The target was a bacterial four helix bundle protein: MLRTYQDLKVWQKAYALCLRVYKVTRIFPAEERYGLTSQMRRAAISIPCNIAEGYGRKTRKEYVQALYIAYGFNCVLETHVLWAVYLGYIASEGMKGLEEEIREVERMLKGLISSLESKE

The starting nanobody, numbered sequentially along its chain, was: QVQLVETGGGLVQPGGSLRLSCTASGFTSSFSWEYWVRQAPGKGLEWLSEIVPILGITDYADSVKGRFTISRDNAKNTLYLQMNSLQPDDTAVYFCAKQVDGPGMGSEDKEYWGQGTQVTVSS

Backbone model:
Amino acid sequence: MLRTYQDLKVWQKAYALCLRVYKVTRIFPAEERYGLTSQMRRAAISIPCNIAEGYGRKTRKEYVQALYIAYGFNCVLETHVLWAVYLGYIASEGMKGLEEEIREVERMLKGLISSLESKE
Amino acid sequence: QVQLVETGGGLVQPGGSLRLSCTASGFTSSFSWEYWVRQAPGKGLEWLSEIVPILGITDYADSVKGRFTISRDNAKNTLYLQMNSLQPDDTAVYFCAKQVDGPGMGSEDKEYWGQGTQVTVSS
């Protein structure tokens, strides 16, 4: 039984992903503080926040819309990770774990959206 | 309308402490990315610390880690910065800022700033 947005598995995974992004970006060069570091952290925070906002919406359609926004930020985060790897801020081994977490959140968002849309 | 108000600045001797407060009003969303920034005379902006209240995430610039503590009272909608072991080069105008999510990268950022509060550290 779901009592709050924090009971959603996708929210829990997005929350964990956000914590990992904060850890990974701590070692980025200082000149990225208002650049890639800020952009990656912003994208990561936006995922669980939009899931939580959607959960509180009155209609299923509004909920699905918020989930698509979260999905978009997950894609933005993936783009930032690829750029960070290209720039040498993230080692290839570290990228693999982070990419898998991003893919898991993507799959869960798609599954939740599909479930909500099939009930209309 | 939406407003951020800083208080708690002032004159303090080296080694002293101050606690800055930032009270938010008029915001309808409980999700936010909140942070403190300072600007020393003749210098650019320096990010100091941030908090994501609903997630409990905090982080600090190396220059203030161990001396400054960010915290929030959710019931009062007030952000705090506890500053200890202050030195003359901490002299600056301190700003709080709040960012509410918009969709996509950079096209619709809703970022709000307070007016700033002066902190002066001198003997």
């Amino acid at each position: 039984m779901l009592r709050t947005y924090q009971d959603l598995k996708v929210w829990q995974k997005a929350y964990a992903l956000c914590l990992r992004v904060y850890k990974v970006t701590r070692i980025f060069p200082a000149e990225e503080r208002y650049g890639l570091t800020s952009q990656m952290r912003r994208a990561a925070i936006s995922i669980p926040c939009n899931i939580a906002e959607g959960y509180g919406r009155k209609t299923r359609k509004e909920y699905v819309q918020a989930l698509y926004i979260a999905y978009g930020f997950n894609c933005v985060l993936e783009t930032h990770v690829l750029w960070a790897v290209y720039l040498g801020y993230i080692a290839s081994e570290g990228m693999k774990g982070l990419e898998e977490e991003i893919r898991e959140v993507e799959r869960m968002l798609k599954g939740l959206i599909s479930s909500l849309e099939s009930k209309e | 309308q939406v407003q951020l108000v800083e208080t708690g600045g002032g004159l303090v001797q080296p080694g002293g402490s101050l606690r800055l407060s930032c009270t938010a009003s008029g915001f309808t969303s409980s999700f936010s990315w909140e942070y403190w920034v300072r600007q020393a005379p003749g210098k650019g902006l320096e990010w100091l610390s941030e908090i994501v209240p609903i997630l409990g995430i905090t982080d600090y610039a190396d220059s203030v880690k161990g001396r400054f503590t960010i915290s929030r009272d959710n019931a009062k909608n007030t952000l705090y910065l506890q500053m200890n072991s202050l030195q003359p080069d901490d002299t600056a105008v301190y700003f709080c800022a709040k960012q509410v999510d918009g969709p996509g990268m950079g096209s619709e950022d809703k970022e709000y700033w307070g007016q700033g509060t002066q902190v002066t550290v001198s003997s």

Nothing here was measured; every structure and every effect on binding is a prediction.

The first variant was D59S/M105P. In the starting nanobody, which served as the template, Asp59 in CDR2 formed salt bridges with target Arg26 and Arg41 and rested against Tyr22, while Met105 in CDR3 only grazed target Val76. Predicted binding was reduced, and the template was kept. The variant could not be placed reliably on the target. Losing the carboxylate between the arginines was a plausible cause, although the replacements were not tested separately.

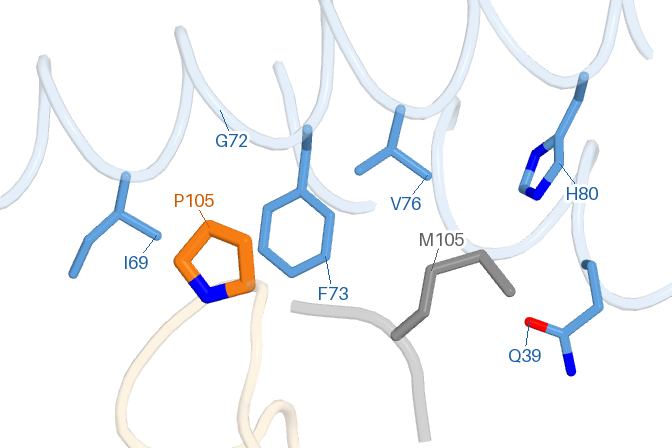
M105P overlaid on the template's pose, with the old side chain gray, the new one orange, and target residues including Gly72, Phe73 and Val76 blue. In every panel, a dashed line is a polar contact in that particular model; only those that persist from model to model count as bonds in the text.

E50V/D59K replaced two acidic CDR2 residues. Glu50 had a hydrogen bond to target Tyr22 and a salt bridge with Arg33, and Asp59 paired with target Arg26 and Arg41. The combination reduced predicted binding and was dropped. No dependable pose emerged, but removing both negative charges and adding a positive one probably suited this arginine-rich patch poorly.

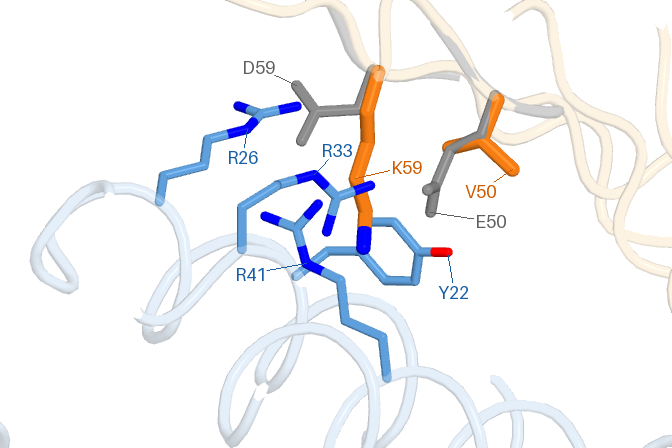
E50V/D59K overlaid on the template's pose, near target Tyr22, Arg26, Arg33 and Arg41.

D101F changed a CDR3 aspartate that was hydrogen-bonded to target Ser46. Predicted binding improved, and this variant became the template. Phe101 lay against target Ile45, Ser46 and Cys49, and the pose shifted, bringing binder Phe31 against target Glu53. Covering that largely nonpolar stretch of helix with a ring was apparently worth more than the hydrogen bond.

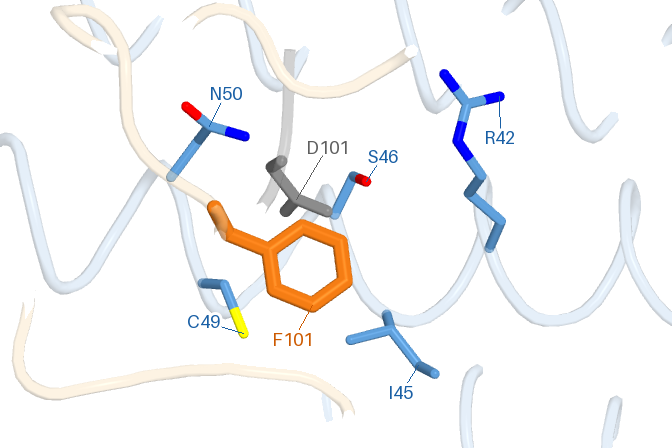
D101F beside target Arg42, Ile45, Ser46 and Cys49.

Next came I57D/F101L. Ile57 in CDR2 had been touching target Leu19 and Tyr22, and Phe101 covered target Ile45, Ser46 and Cys49. Predicted binding was greatly reduced, so neither replacement was kept. There was no trustworthy structure to inspect. A carboxylate is costly to bury against hydrophobic side chains, and leucine offers less surface than phenylalanine, so either could have contributed.

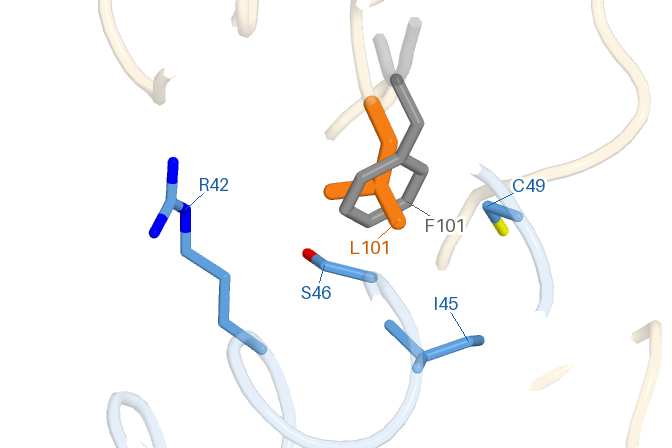
F101L with target Arg42, Ile45, Ser46 and Cys49.

F31Y added a hydroxyl to the CDR1 ring that sat against target Cys49 and Glu53. This left predicted binding essentially unchanged, and the template retained Phe31. Tyr31 kept those neighbors and also reached target Ala52, an addition that seemed to matter little.

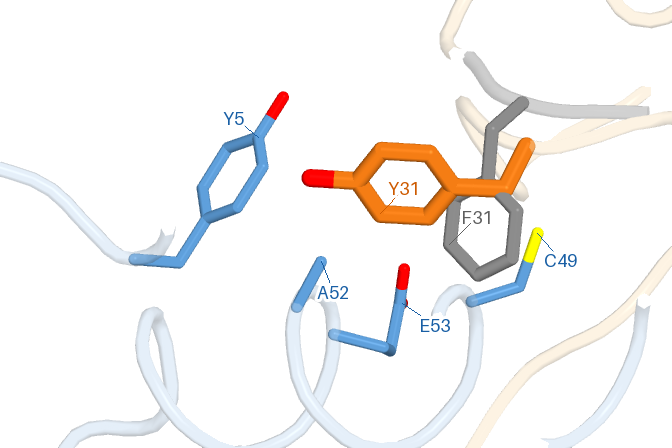
F31Y near target Cys49, Ala52 and Glu53.

L55Q altered a CDR2 leucine that leaned on target Tyr15 and Pro48, with its backbone hydrogen-bonded to that tyrosine. The result was a large reduction in predicted binding, and Leu55 stayed. The variant's placement was uncertain, but a polar amide was presumably a poor match for the tyrosine and proline rings.

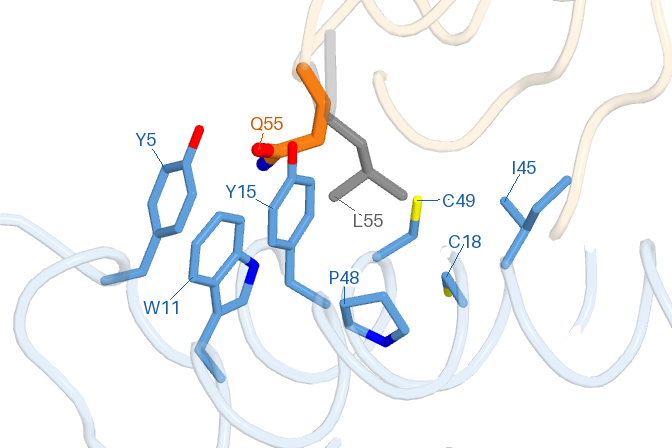
L55Q overlaid on the template's pose, among target Trp11, Tyr15, Ile45 and Pro48.

E50W replaced the glutamate that, in this template, was hydrogen-bonded to target Tyr22 and paired with Arg41. Predicted binding was sharply reduced, and the variant was set aside. Modelling gave no clear pose. Tryptophan cannot form the salt bridge, and its bulk may also have crowded the site.

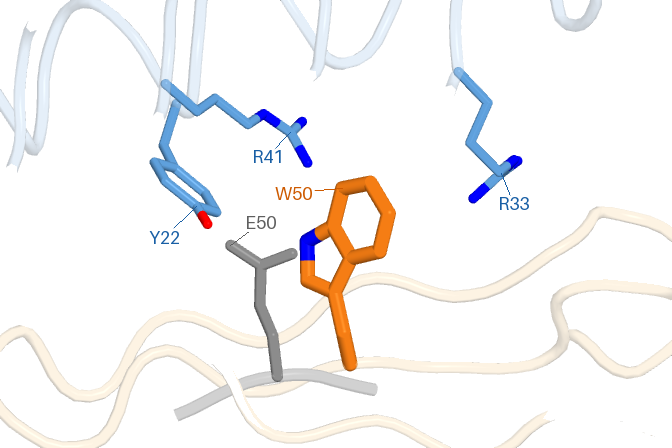
E50W with target Tyr22, Arg33 and Arg41.

I54V trimmed a CDR2 side chain in contact with target Tyr5. With predicted binding about the same, the template kept Ile54. Valine still reached target Tyr5, suggesting that the missing carbon had contributed little.

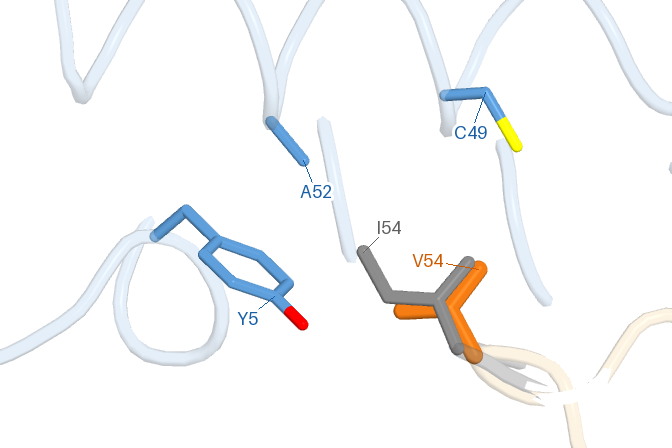
I54V near target Tyr5, Cys49 and Ala52.

F31D put a short acid in place of the ring that touched target Cys49 and Glu53. Predicted binding was greatly improved, making this the new template. Asp31 still touched target Cys49 but sat near the like charge of Glu53, so its own contacts did not explain the gain. The pose shifted, however. Binder Ile57 gained target Cys18, Phe101 gained target Arg42 while leaving Ser46, and Met105 gained target Phe73. Binder Trp47 lost its backbone hydrogen bond to target Tyr34, and Ile54 drew away from target Tyr5. The smaller residue may have let the whole nanobody settle more favorably.

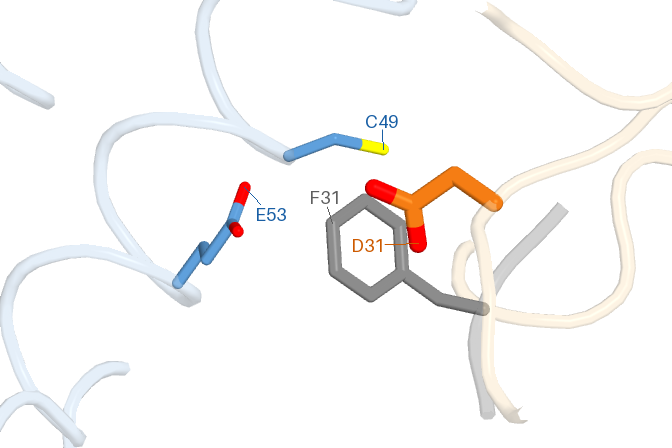
F31D beside target Cys49 and Glu53.

L55V shortened the leucine that now lay against target Tyr15, Ile45 and Pro48, with its backbone still bonded to the tyrosine. This greatly reduced predicted binding and was not carried forward. Val55 retained only its packing against target Tyr15, without the hydrogen bond, while binder Ile54 picked up target Cys49. Valine probably lacked the reach to span this patch, so being hydrophobic was not enough.

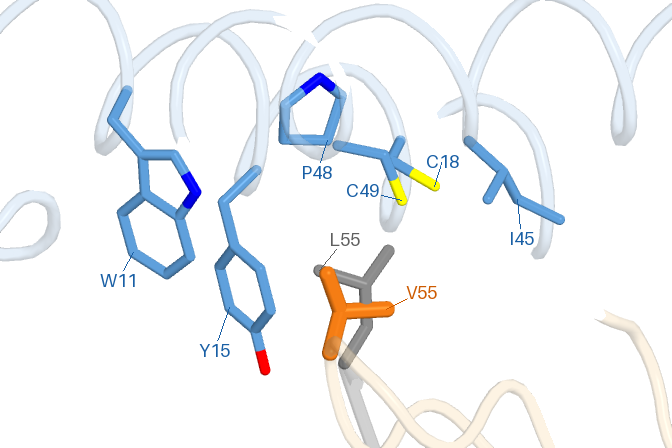
L55V among target Tyr15, Ile45, Pro48 and Cys49.

In D31E/F101M, the outgoing Asp31 touched target Cys49 near Glu53, and Phe101 rested on target Arg42 and Ile45. A large reduction in predicted binding followed, and the template stood. The complex could not be modelled with confidence. The longer acid might have come closer to target Glu53, or flexible methionine might have been a poor substitute for a flat ring.

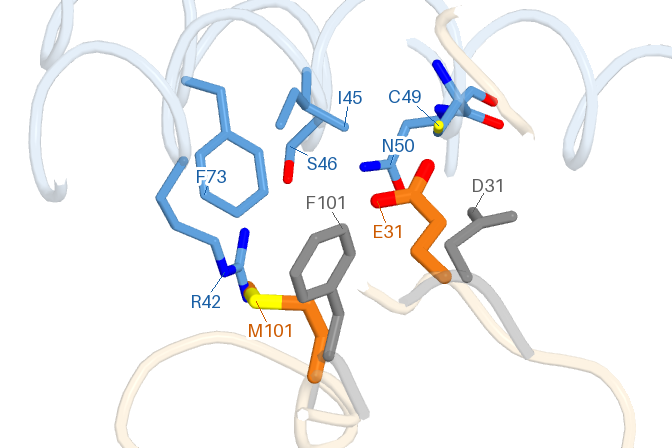
D31E/F101M overlaid on the template's pose, with target Arg42, Ile45, Ser46 and Cys49.

M105I changed the CDR3 residue lying on target Phe73 and Val76. Predicted binding was practically unchanged, so Met105 remained. Ile105 touched target Gly72 and Phe73, which looked like an even trade of nonpolar contacts.

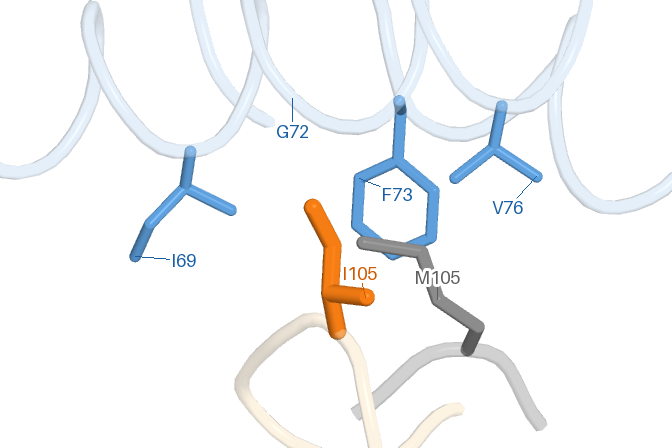
M105I near target Gly72, Phe73 and Val76.

F101R exchanged the ring on target Arg42 and Ile45 for a long, positively charged side chain. Predicted binding was reduced, and Phe101 was retained. Arg101 made a hydrogen bond to target Ser46 and touched Phe73, but it lay close to the positive charge of target Arg42. Among other adjustments, binder Asp31 also bonded to target Ser46, while binder Trp33 lost its hydrogen bond to target Tyr22. The new polar contacts apparently could not make up for the lost ring packing, and repulsion may have added to the cost.

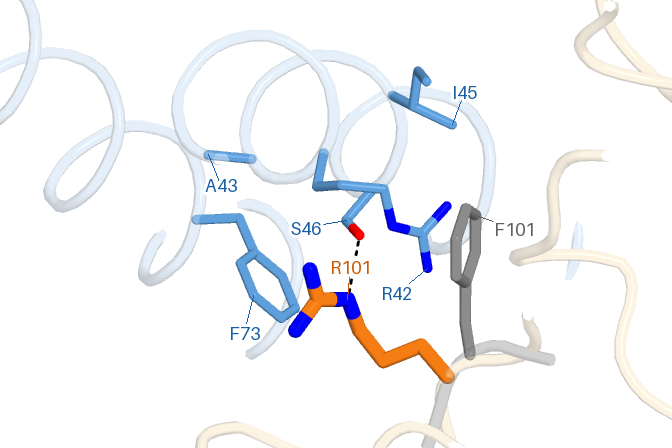
F101R with target Arg42, Ile45, Ser46 and Phe73.

I54A cut back an isoleucine that by now only brushed target Tyr5 and Cys49. The replacement improved predicted binding and joined the template. Ala54 made just a glancing contact with target Cys49, so the contacts offered no clear explanation. Possibly the loop sat more comfortably without a branched side chain that was doing little.

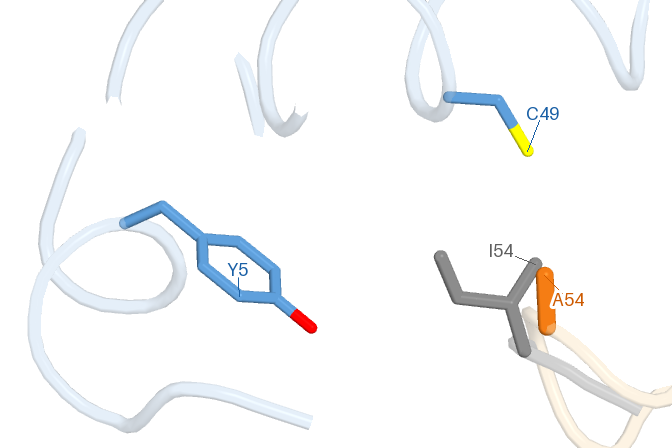
I54A near target Tyr5 and Cys49.

I57M/F101R involved the isoleucine nestled against target Tyr15, Cys18, Leu19 and Tyr22, along with the ring on target Arg42 and Ile45. Predicted binding was strongly reduced, and both replacements were discarded. Met57 lost target Tyr15 but kept its other neighbors. Arg101 hydrogen-bonded to target Ser46 and the backbone of Arg42, and touched Phe73. Target Tyr22 lost its hydrogen bond from binder Trp33 and its contact with Asp59, though it gained binder Val52. Since F101R alone had been unfavorable on the previous template, it probably accounted for part of the loss, leaving the share of I57M uncertain.

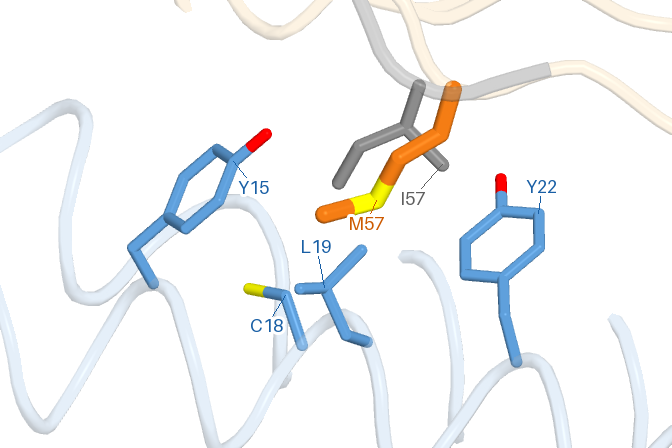
I57M among target Tyr15, Cys18, Leu19 and Tyr22.

W33I/M105P combined changes in CDR1 and CDR3. Trp33 had a hydrogen bond to target Tyr22 and lay across Ser38, Arg41, Arg42 and Ile45, while Met105 touched target Phe73 and Val76. Predicted binding improved, and the pair entered the template. Ile33 touched only target Ile45, Pro105 sat on target Gly72 and Phe73, and binder Val52 gained target Tyr22. With so much tryptophan contact gone, the gain was hard to explain from contacts alone. Relief of crowding or a stiffer CDR3 were both possible, and neither replacement could be credited individually.

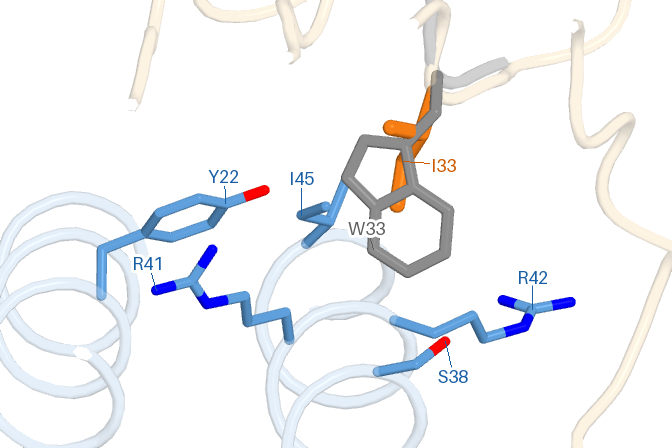
W33I with target Tyr22, Ser38, Arg41, Arg42 and Ile45.

E50Y swapped out the glutamate that was still hydrogen-bonded to target Tyr22 and salt-bridged to Arg41. Predicted binding was greatly reduced, so Glu50 stayed. No reliable pose was obtained. As with tryptophan, a large neutral ring probably could not stand in for a carboxylate beside the arginine.

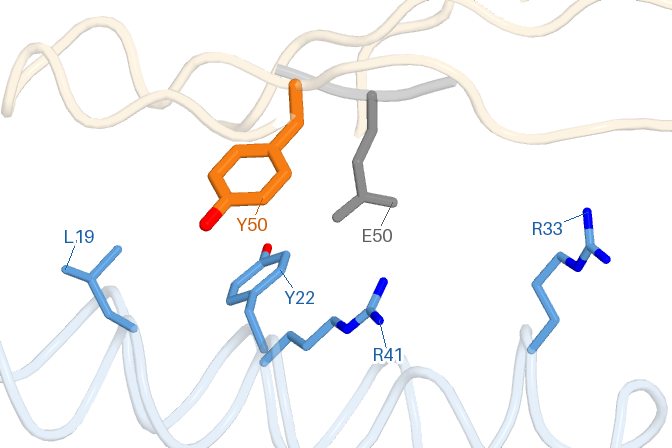
E50Y near target Leu19, Tyr22, Arg33 and Arg41.

The best design overall carried F31D/W33I/I54A/D101F/M105P, with a confidently modelled interface and predicted binding greatly improved over the start. Its sequence was: QVQLVETGGGLVQPGGSLRLSCTASGFTSSDSIEYWVRQAPGKGLEWLSEIVPALGITDYADSVKGRFTISRDNAKNTLYLQMNSLQPDDTAVYFCAKQVFGPGPGSEDKEYWGQGTQVTVSS

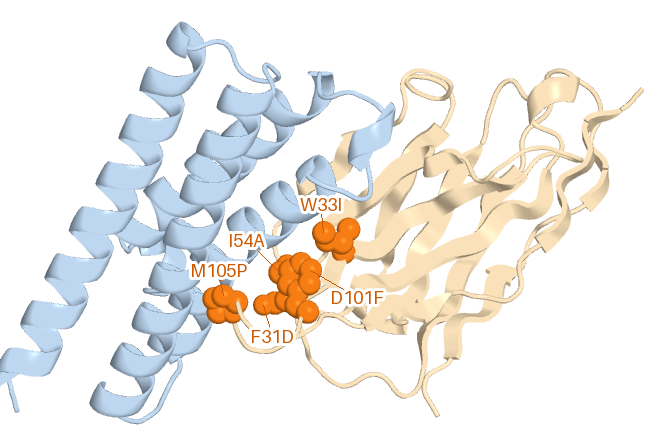
The whole final complex, with the target pale blue, the binder pale orange, and the side chains of F31D/W33I/I54A/D101F/M105P as orange spheres.

Taken together, the predictions favored a binder that met the target's arginines with acids and its nonpolar helix surfaces with well-fitting hydrophobic side chains. Binder Glu50 and Asp59 served the patch formed by target Tyr22, Arg26 and Arg41, and every variant that removed either had reduced predicted binding. Binder Asp62 and Asp109 also formed salt bridges, with target Arg26 and Arg42 respectively, but were never varied. The favored hydrophobic residues were Leu55 against target Tyr15, Ile45, Pro48 and Cys49, Phe101 against target Arg42 and Ile45, and Ile57 against target Cys18, Leu19 and Tyr22, although Ile57 was only changed in double variants.

Elsewhere on the binder, the predictions preferred smaller side chains, with aspartate at 31 and alanine at 54. Position 105 tolerated isoleucine, and Ile33 with Pro105 was favored as a pair. The replacements to avoid, by the same predictions, were aromatic rings at 50, a shorter or polar residue at 55 and arginine at 101, and, less certainly, a charge at 57 or loss of the acid at 59.